The target was a HIT domain-containing protein from Alphaproteobacteria.

Target sequence: MIQSPNDFSLDPRLAGDTIPLGDFPLSRVLMMDECRYPWVILVPRRDRLIELTDLSEAETETLWGELRQTSAAIASLGTKLNVGALGNVVAQLHIHVIARTPGDPAWPGPVWGHSPRQPWPDAQARDARAAELRARLGLAAATK

Starting minibinder, 64 residues: GFRVEYFIEDMTDRYGRKKRAVEVWVYDENGKKLGVFSMEVPPDASEEEIERLVREKAREELSR

All structures and binding effects described here were predicted by computation, not measured in a laboratory.

In this binder, F to K at position 7 sharply reduced predicted binding. F7, on the first strand, had rested against the target's P20, G22, D23 and R28, and with lysine there the binder could not be placed reliably. A charged side chain was probably a poor cover for proline and glycine, especially beside a positive arginine. The starting design remained the running best.

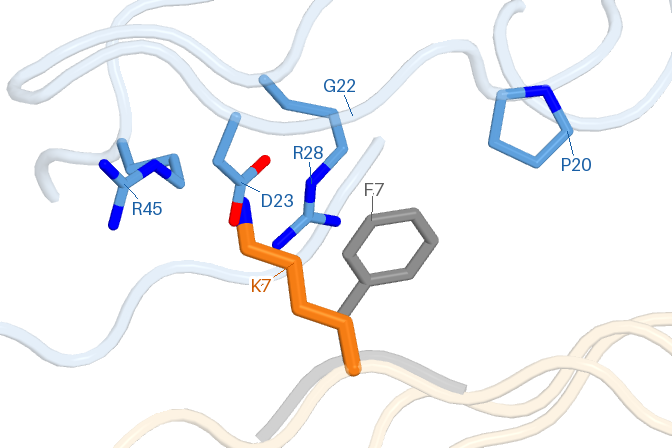
F to K at position 7, overlaid on the earlier pose, with the old side chain in gray, the new one in orange and target P20, G22, D23, R28 and R45 in blue. Dashes in these pictures mark polar contacts in a single prediction; the discussion ignores those that don't recur across predictions.

For F to K at position 7 together with S to T at position 38, the prediction was greatly weakened binding relative to the running best. S38, on the binder's third strand, had only grazed target S9. Again no dependable binding mode emerged, so this small change at the periphery did not make up for the lysine.

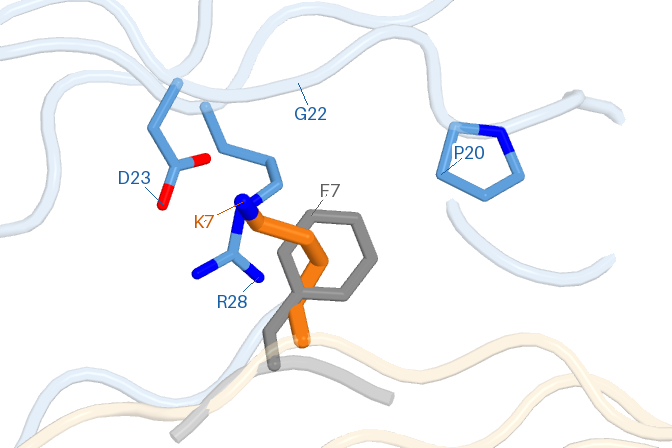
F to K at position 7 in the double mutant, with target P20, G22, D23 and R28.

The interaction made by the mutant with F to L at position 7 gained predicted strength over the running best. Leucine kept the contacts with target P20, G22 and R28 and gave up D23. Binder E5 now reached target P20 and formed a salt bridge with R134, while the backbone of binder I8 hydrogen-bonded to target R28. In exchange, binder E9 and E23 lost their salt bridges to that arginine, and W25 its packing against target T18. The smaller hydrophobic side chain may have let the strand settle more favorably. L7 was carried forward.

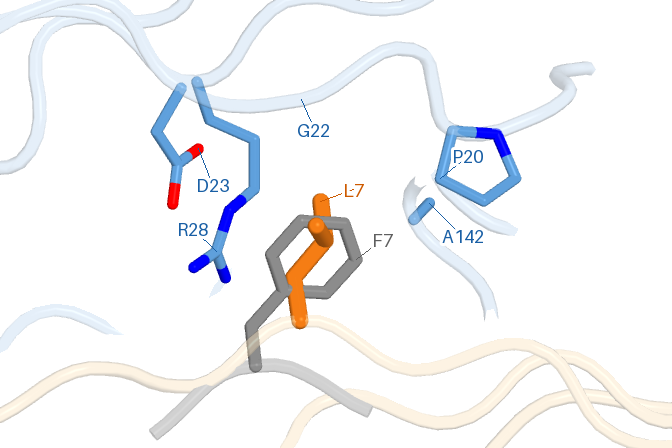
F to L at position 7, with target P20, G22, D23, R28 and A142.

Changing D to F at position 10 was predicted to make the binder hold the target far worse. The aspartate, on the first strand, had merely brushed target I2, and phenylalanine found no lasting partner. Binder Y6 gained a backbone hydrogen bond to target T143, but I8 lost its bond to target R28 and E9 its packing against target R45. The harm was presumably indirect, through the seating of the strand.

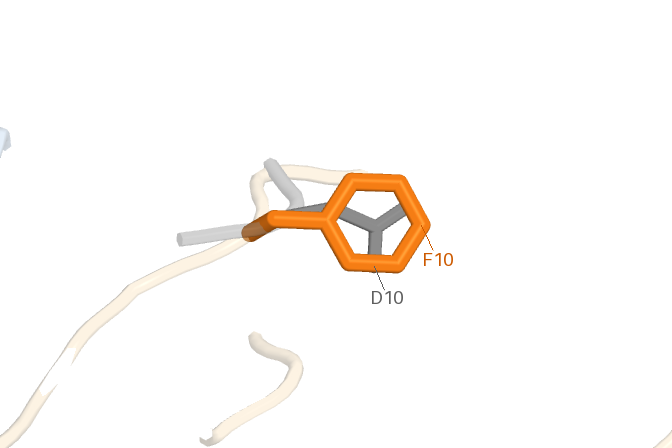
D to F at position 10, with no target residue near enough to be drawn.

With E to K at position 23, the modelled interface was about as good as that of the running best. Both side chains, projecting from the second strand, lay against target L10 and hydrogen-bonded to its backbone, which suggested that reach mattered more than charge. Meanwhile binder E9 shifted from target R45 and D23 toward S9 and L10. The mutation was not kept.

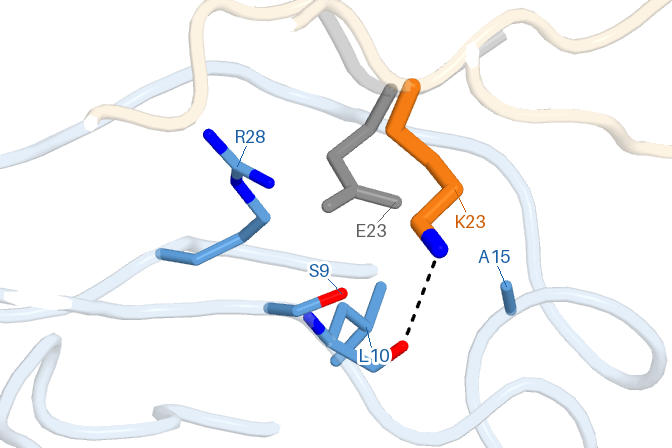
E to K at position 23, with target S9, L10, A15 and R28.

The mutant with L to E at position 7 and E to Q at position 47 was expected to bind far less tightly than the running best. It had no well-defined position on the target. Binder L7 had covered target P20, G22 and R28, whereas E47, in the binder's helix, had scarcely met target K144. A charge at position 7 was the likelier cause, although the two mutations were not separated.

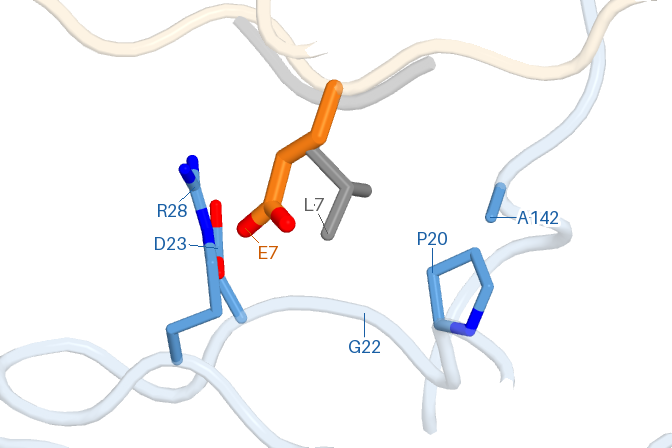
L to E at position 7, overlaid on the earlier pose, with target P20, G22, D23, R28 and A142.

In this binder, E to A at position 23 greatly reduced computed binding. Alanine lost both the packing and the hydrogen bond with target L10 and only skimmed R28, and the bond from binder I8 to that arginine also disappeared. Since lysine had been tolerated, the position appeared to need a long side chain with a polar tip.

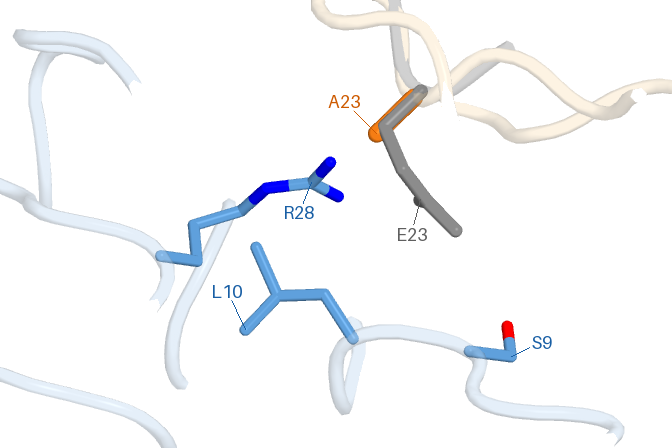
E to A at position 23, with target S9, L10 and R28.

For T to V at position 12, the prediction was improved binding relative to the running best. Threonine, on the first strand, had made only glancing contact with target S4, P5 and N6. Valine formed a backbone-to-backbone hydrogen bond with N6, and the neighboring binder M11 gained packing against target F8. Valine suits an extended backbone and may have helped align the strand with this target loop. V12 joined L7 in the running best.

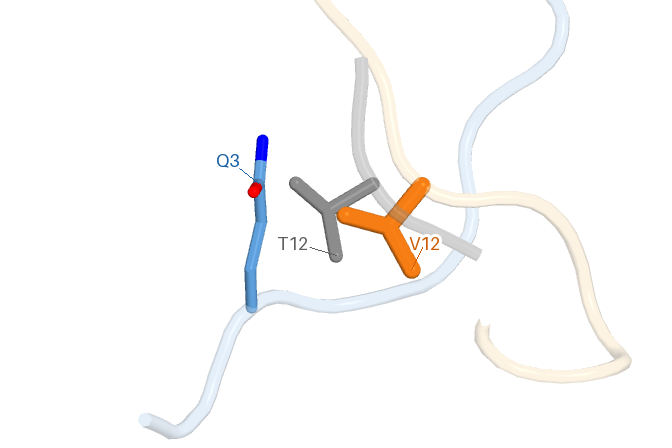
T to V at position 12, with target Q3.

The interaction made by the mutant with L to D at position 7 and E to D at position 9 lost much of its predicted strength. Binder L7 had lain against target P20, G22 and R28, and binder E9 had paired with target R45, but the mutant gave no trustworthy complex. The result resembled those of the other charged residues at position 7, though it could not be assigned to either mutation alone.

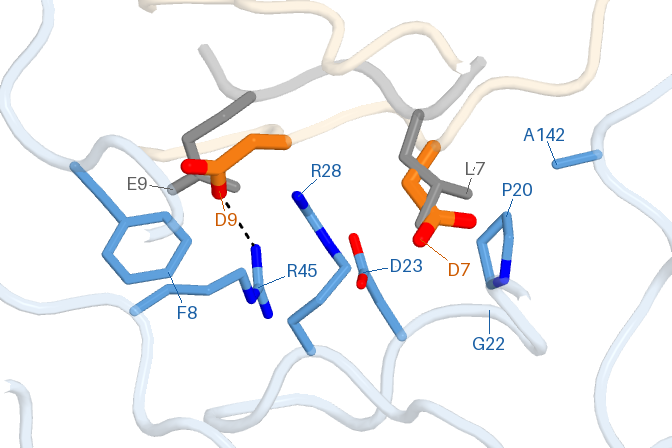
L to D at position 7 and E to D at position 9, with target F8, P20, G22, D23, R28, R45 and A142.

Together, D to Y at position 10 and Y to I at position 27 made the binder's expected hold on the target far worse. Binder D10 had hardly reached target Q3, while Y27, on the second strand, had leaned on target I19 and R126. The mutant could not be positioned with confidence. Removing the ring at position 27, adding one at position 10, or both could have been responsible.

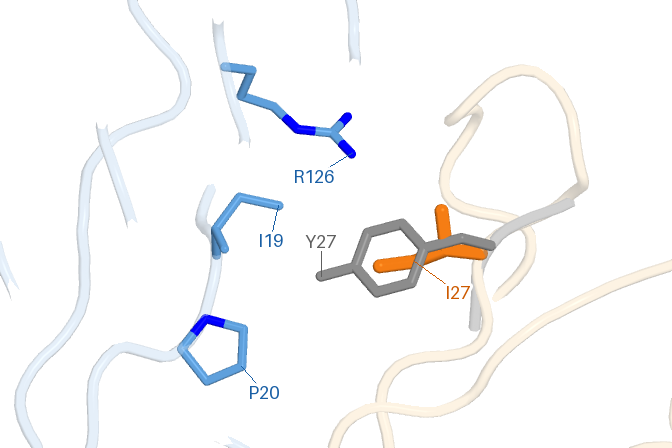
Y to I at position 27, with target I19, P20 and R126.

With D to F at position 10, now in the design carrying V12, the modelled interface was worse than that of the running best. Old and new side chains alike only brushed target Q3. Binder I8 again lost its hydrogen bond to target R28, and binder R14 came away from target P5. The ring seemed to disturb nearby residues while adding no packing of its own.

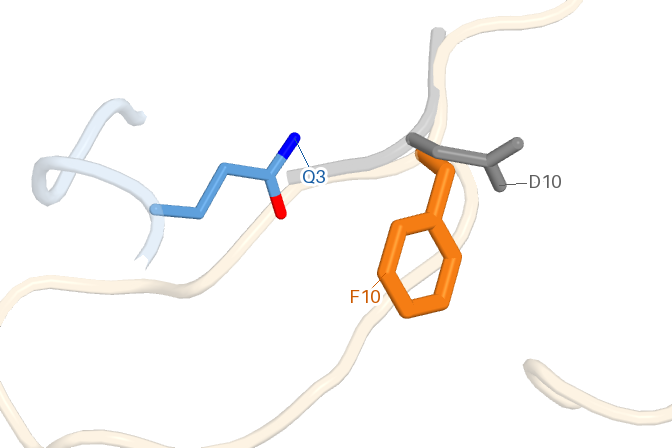
D to F at position 10, with target Q3.

The mutant with E to D at position 9 and V to T at position 36 was predicted to bind more tightly than the running best. The shorter acid exchanged a salt bridge with target R45 for one with R28 and packed against F8, though it stayed near the like-charged target D23. On the third strand, threonine kept valine's contact with target A15 but not G16. The bond from binder I8 to target R28 was lost here too, so its loss alone was unlikely to explain the earlier setbacks. Neither mutation was tested singly, and both were carried forward.

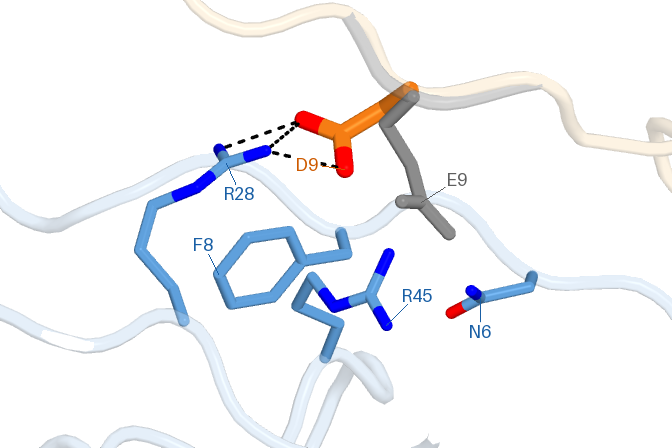
E to D at position 9, with target N6, F8, R28 and R45.

In this binder, L to I at position 7 with W to F at position 25 severely reduced predicted binding, leaving no reliable placement. W25, on the second strand, had spanned target L10, A15, P20 and L30 and hydrogen-bonded to the backbone of A15 and T18. Phenylalanine offered a smaller ring without a hydrogen-bond donor, while isoleucine, branched nearer the backbone, may have fitted poorly against target P20 and G22. Either could have caused the loss.

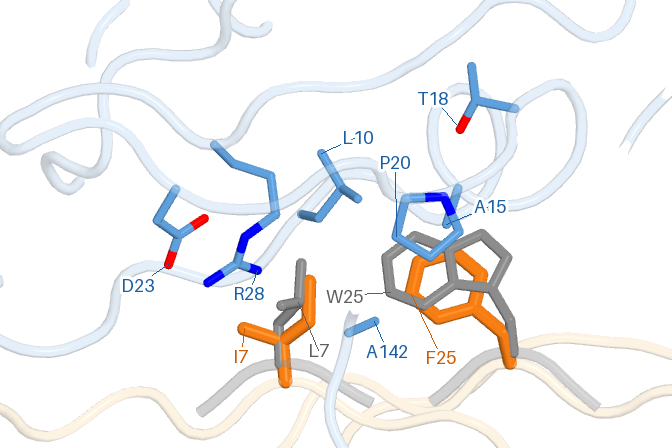
W to F at position 25 and L to I at position 7, with target L10, A15, T18, P20, D23, R28 and A142.

For E to R at position 51, the prediction was essentially unchanged binding. Both versions of this helix residue lay against target K144, and arginine added a hydrogen bond to its backbone. Contact with target A142 passed from binder E5 to L7. The end of the target chain appeared indifferent to the charge reversal, and E51 stayed.

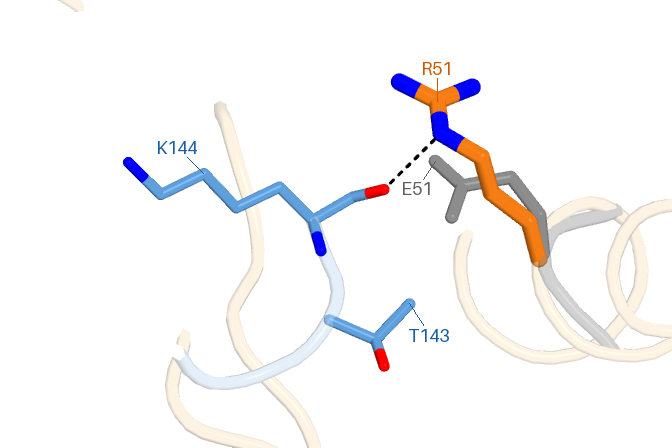
E to R at position 51, with target T143 and K144.

The interaction made by the mutant with V to K at position 4 and T to R at position 36 lost a great deal of computed strength against the running best. Position 4, on the first strand, remained at the fringe of target T143 and K144. Arginine reached target P12 as well as A15, but binder L7 left target P20, D9 left target F8, and W25 lost its hydrogen bond to target T18. One or both of the long, positive side chains may have shifted the binder off these central contacts.

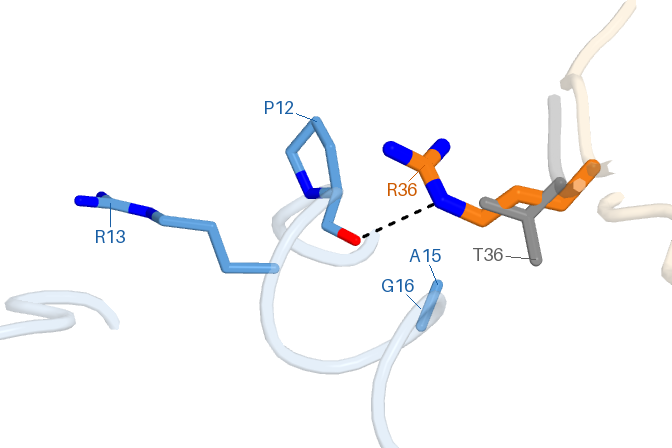
T to R at position 36, with target P12, R13, A15 and G16.

Changing N to D at position 30 made no appreciable difference to expected binding. This binder loop residue only grazed target A123 in either form, so the added charge probably had little to act on. The running best was retained.

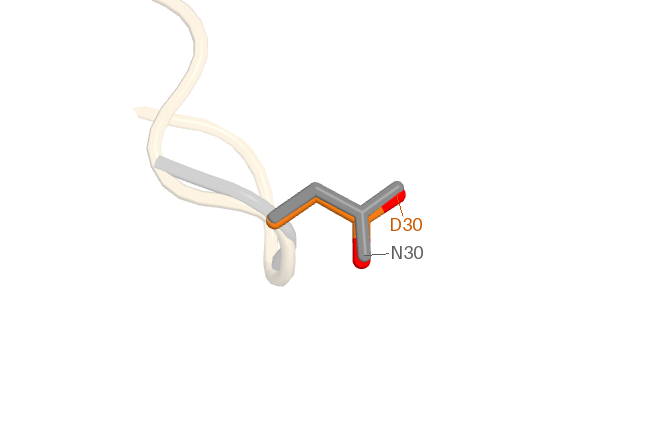
N to D at position 30, with no target residue near enough to be drawn.

With D to N at position 13 and E to D at position 51, the modelled interface roughly equalled that of the running best. Position 13, on the first strand, stayed in faint contact with target P5, and the shorter acid at 51 largely withdrew from target K144. Binder D9 gained a salt bridge with target R45, while V12 lost its packing against target Q3. Neither mutation was kept.

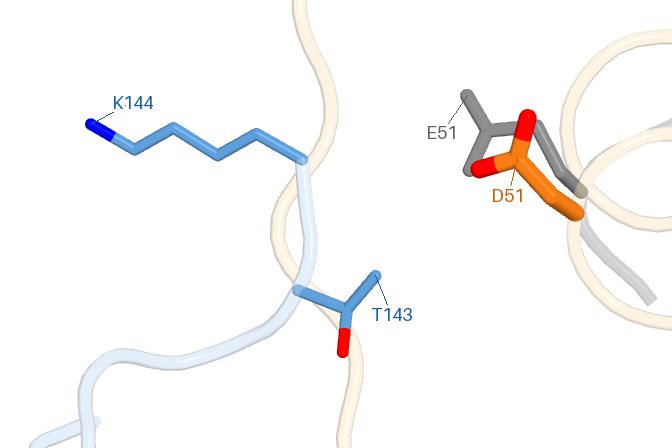
E to D at position 51, with target T143 and K144.

The best design overall carried F to L at position 7, E to D at position 9, T to V at position 12 and V to T at position 36. It was predicted to bind far better than the starting design, through a confidently modelled interface.

Final sequence: GFRVEYLIDDMVDRYGRKKRAVEVWVYDENGKKLGTFSMEVPPDASEEEIERLVREKAREELSR

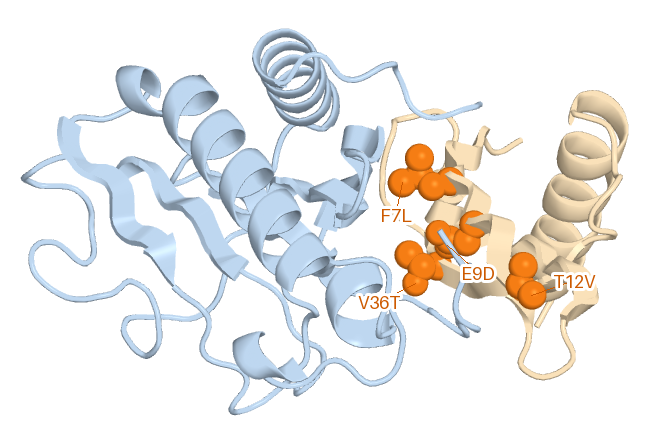
The final complex, with the target in pale blue, the binder in pale orange and the side chains that differ from the start as orange spheres.

The predictions favored a binder that laid its strands across the target's L10, A15 and P20, with polar contacts around them. At binder position 7, leucine did better than phenylalanine, and every mutant with a charge there fared far worse. Position 23 called for a long, polar-tipped side chain of either charge to reach target L10, and valine was preferred to threonine at position 12, beside target N6. Aspartate at 9, paired with target R28, and threonine at 36, against target A15, were favored as a pair. Binder W25 and Y27 supplied aromatic packing that seemed worth preserving, although each was changed only alongside another residue. Peripheral positions 13, 30 and 51 tolerated the substitutions tried. Besides a charge at 7, the predictions argued against an aromatic ring at 10, alanine at 23, isoleucine at 7 combined with phenylalanine at 25, and long positive side chains at 4 and 36 together.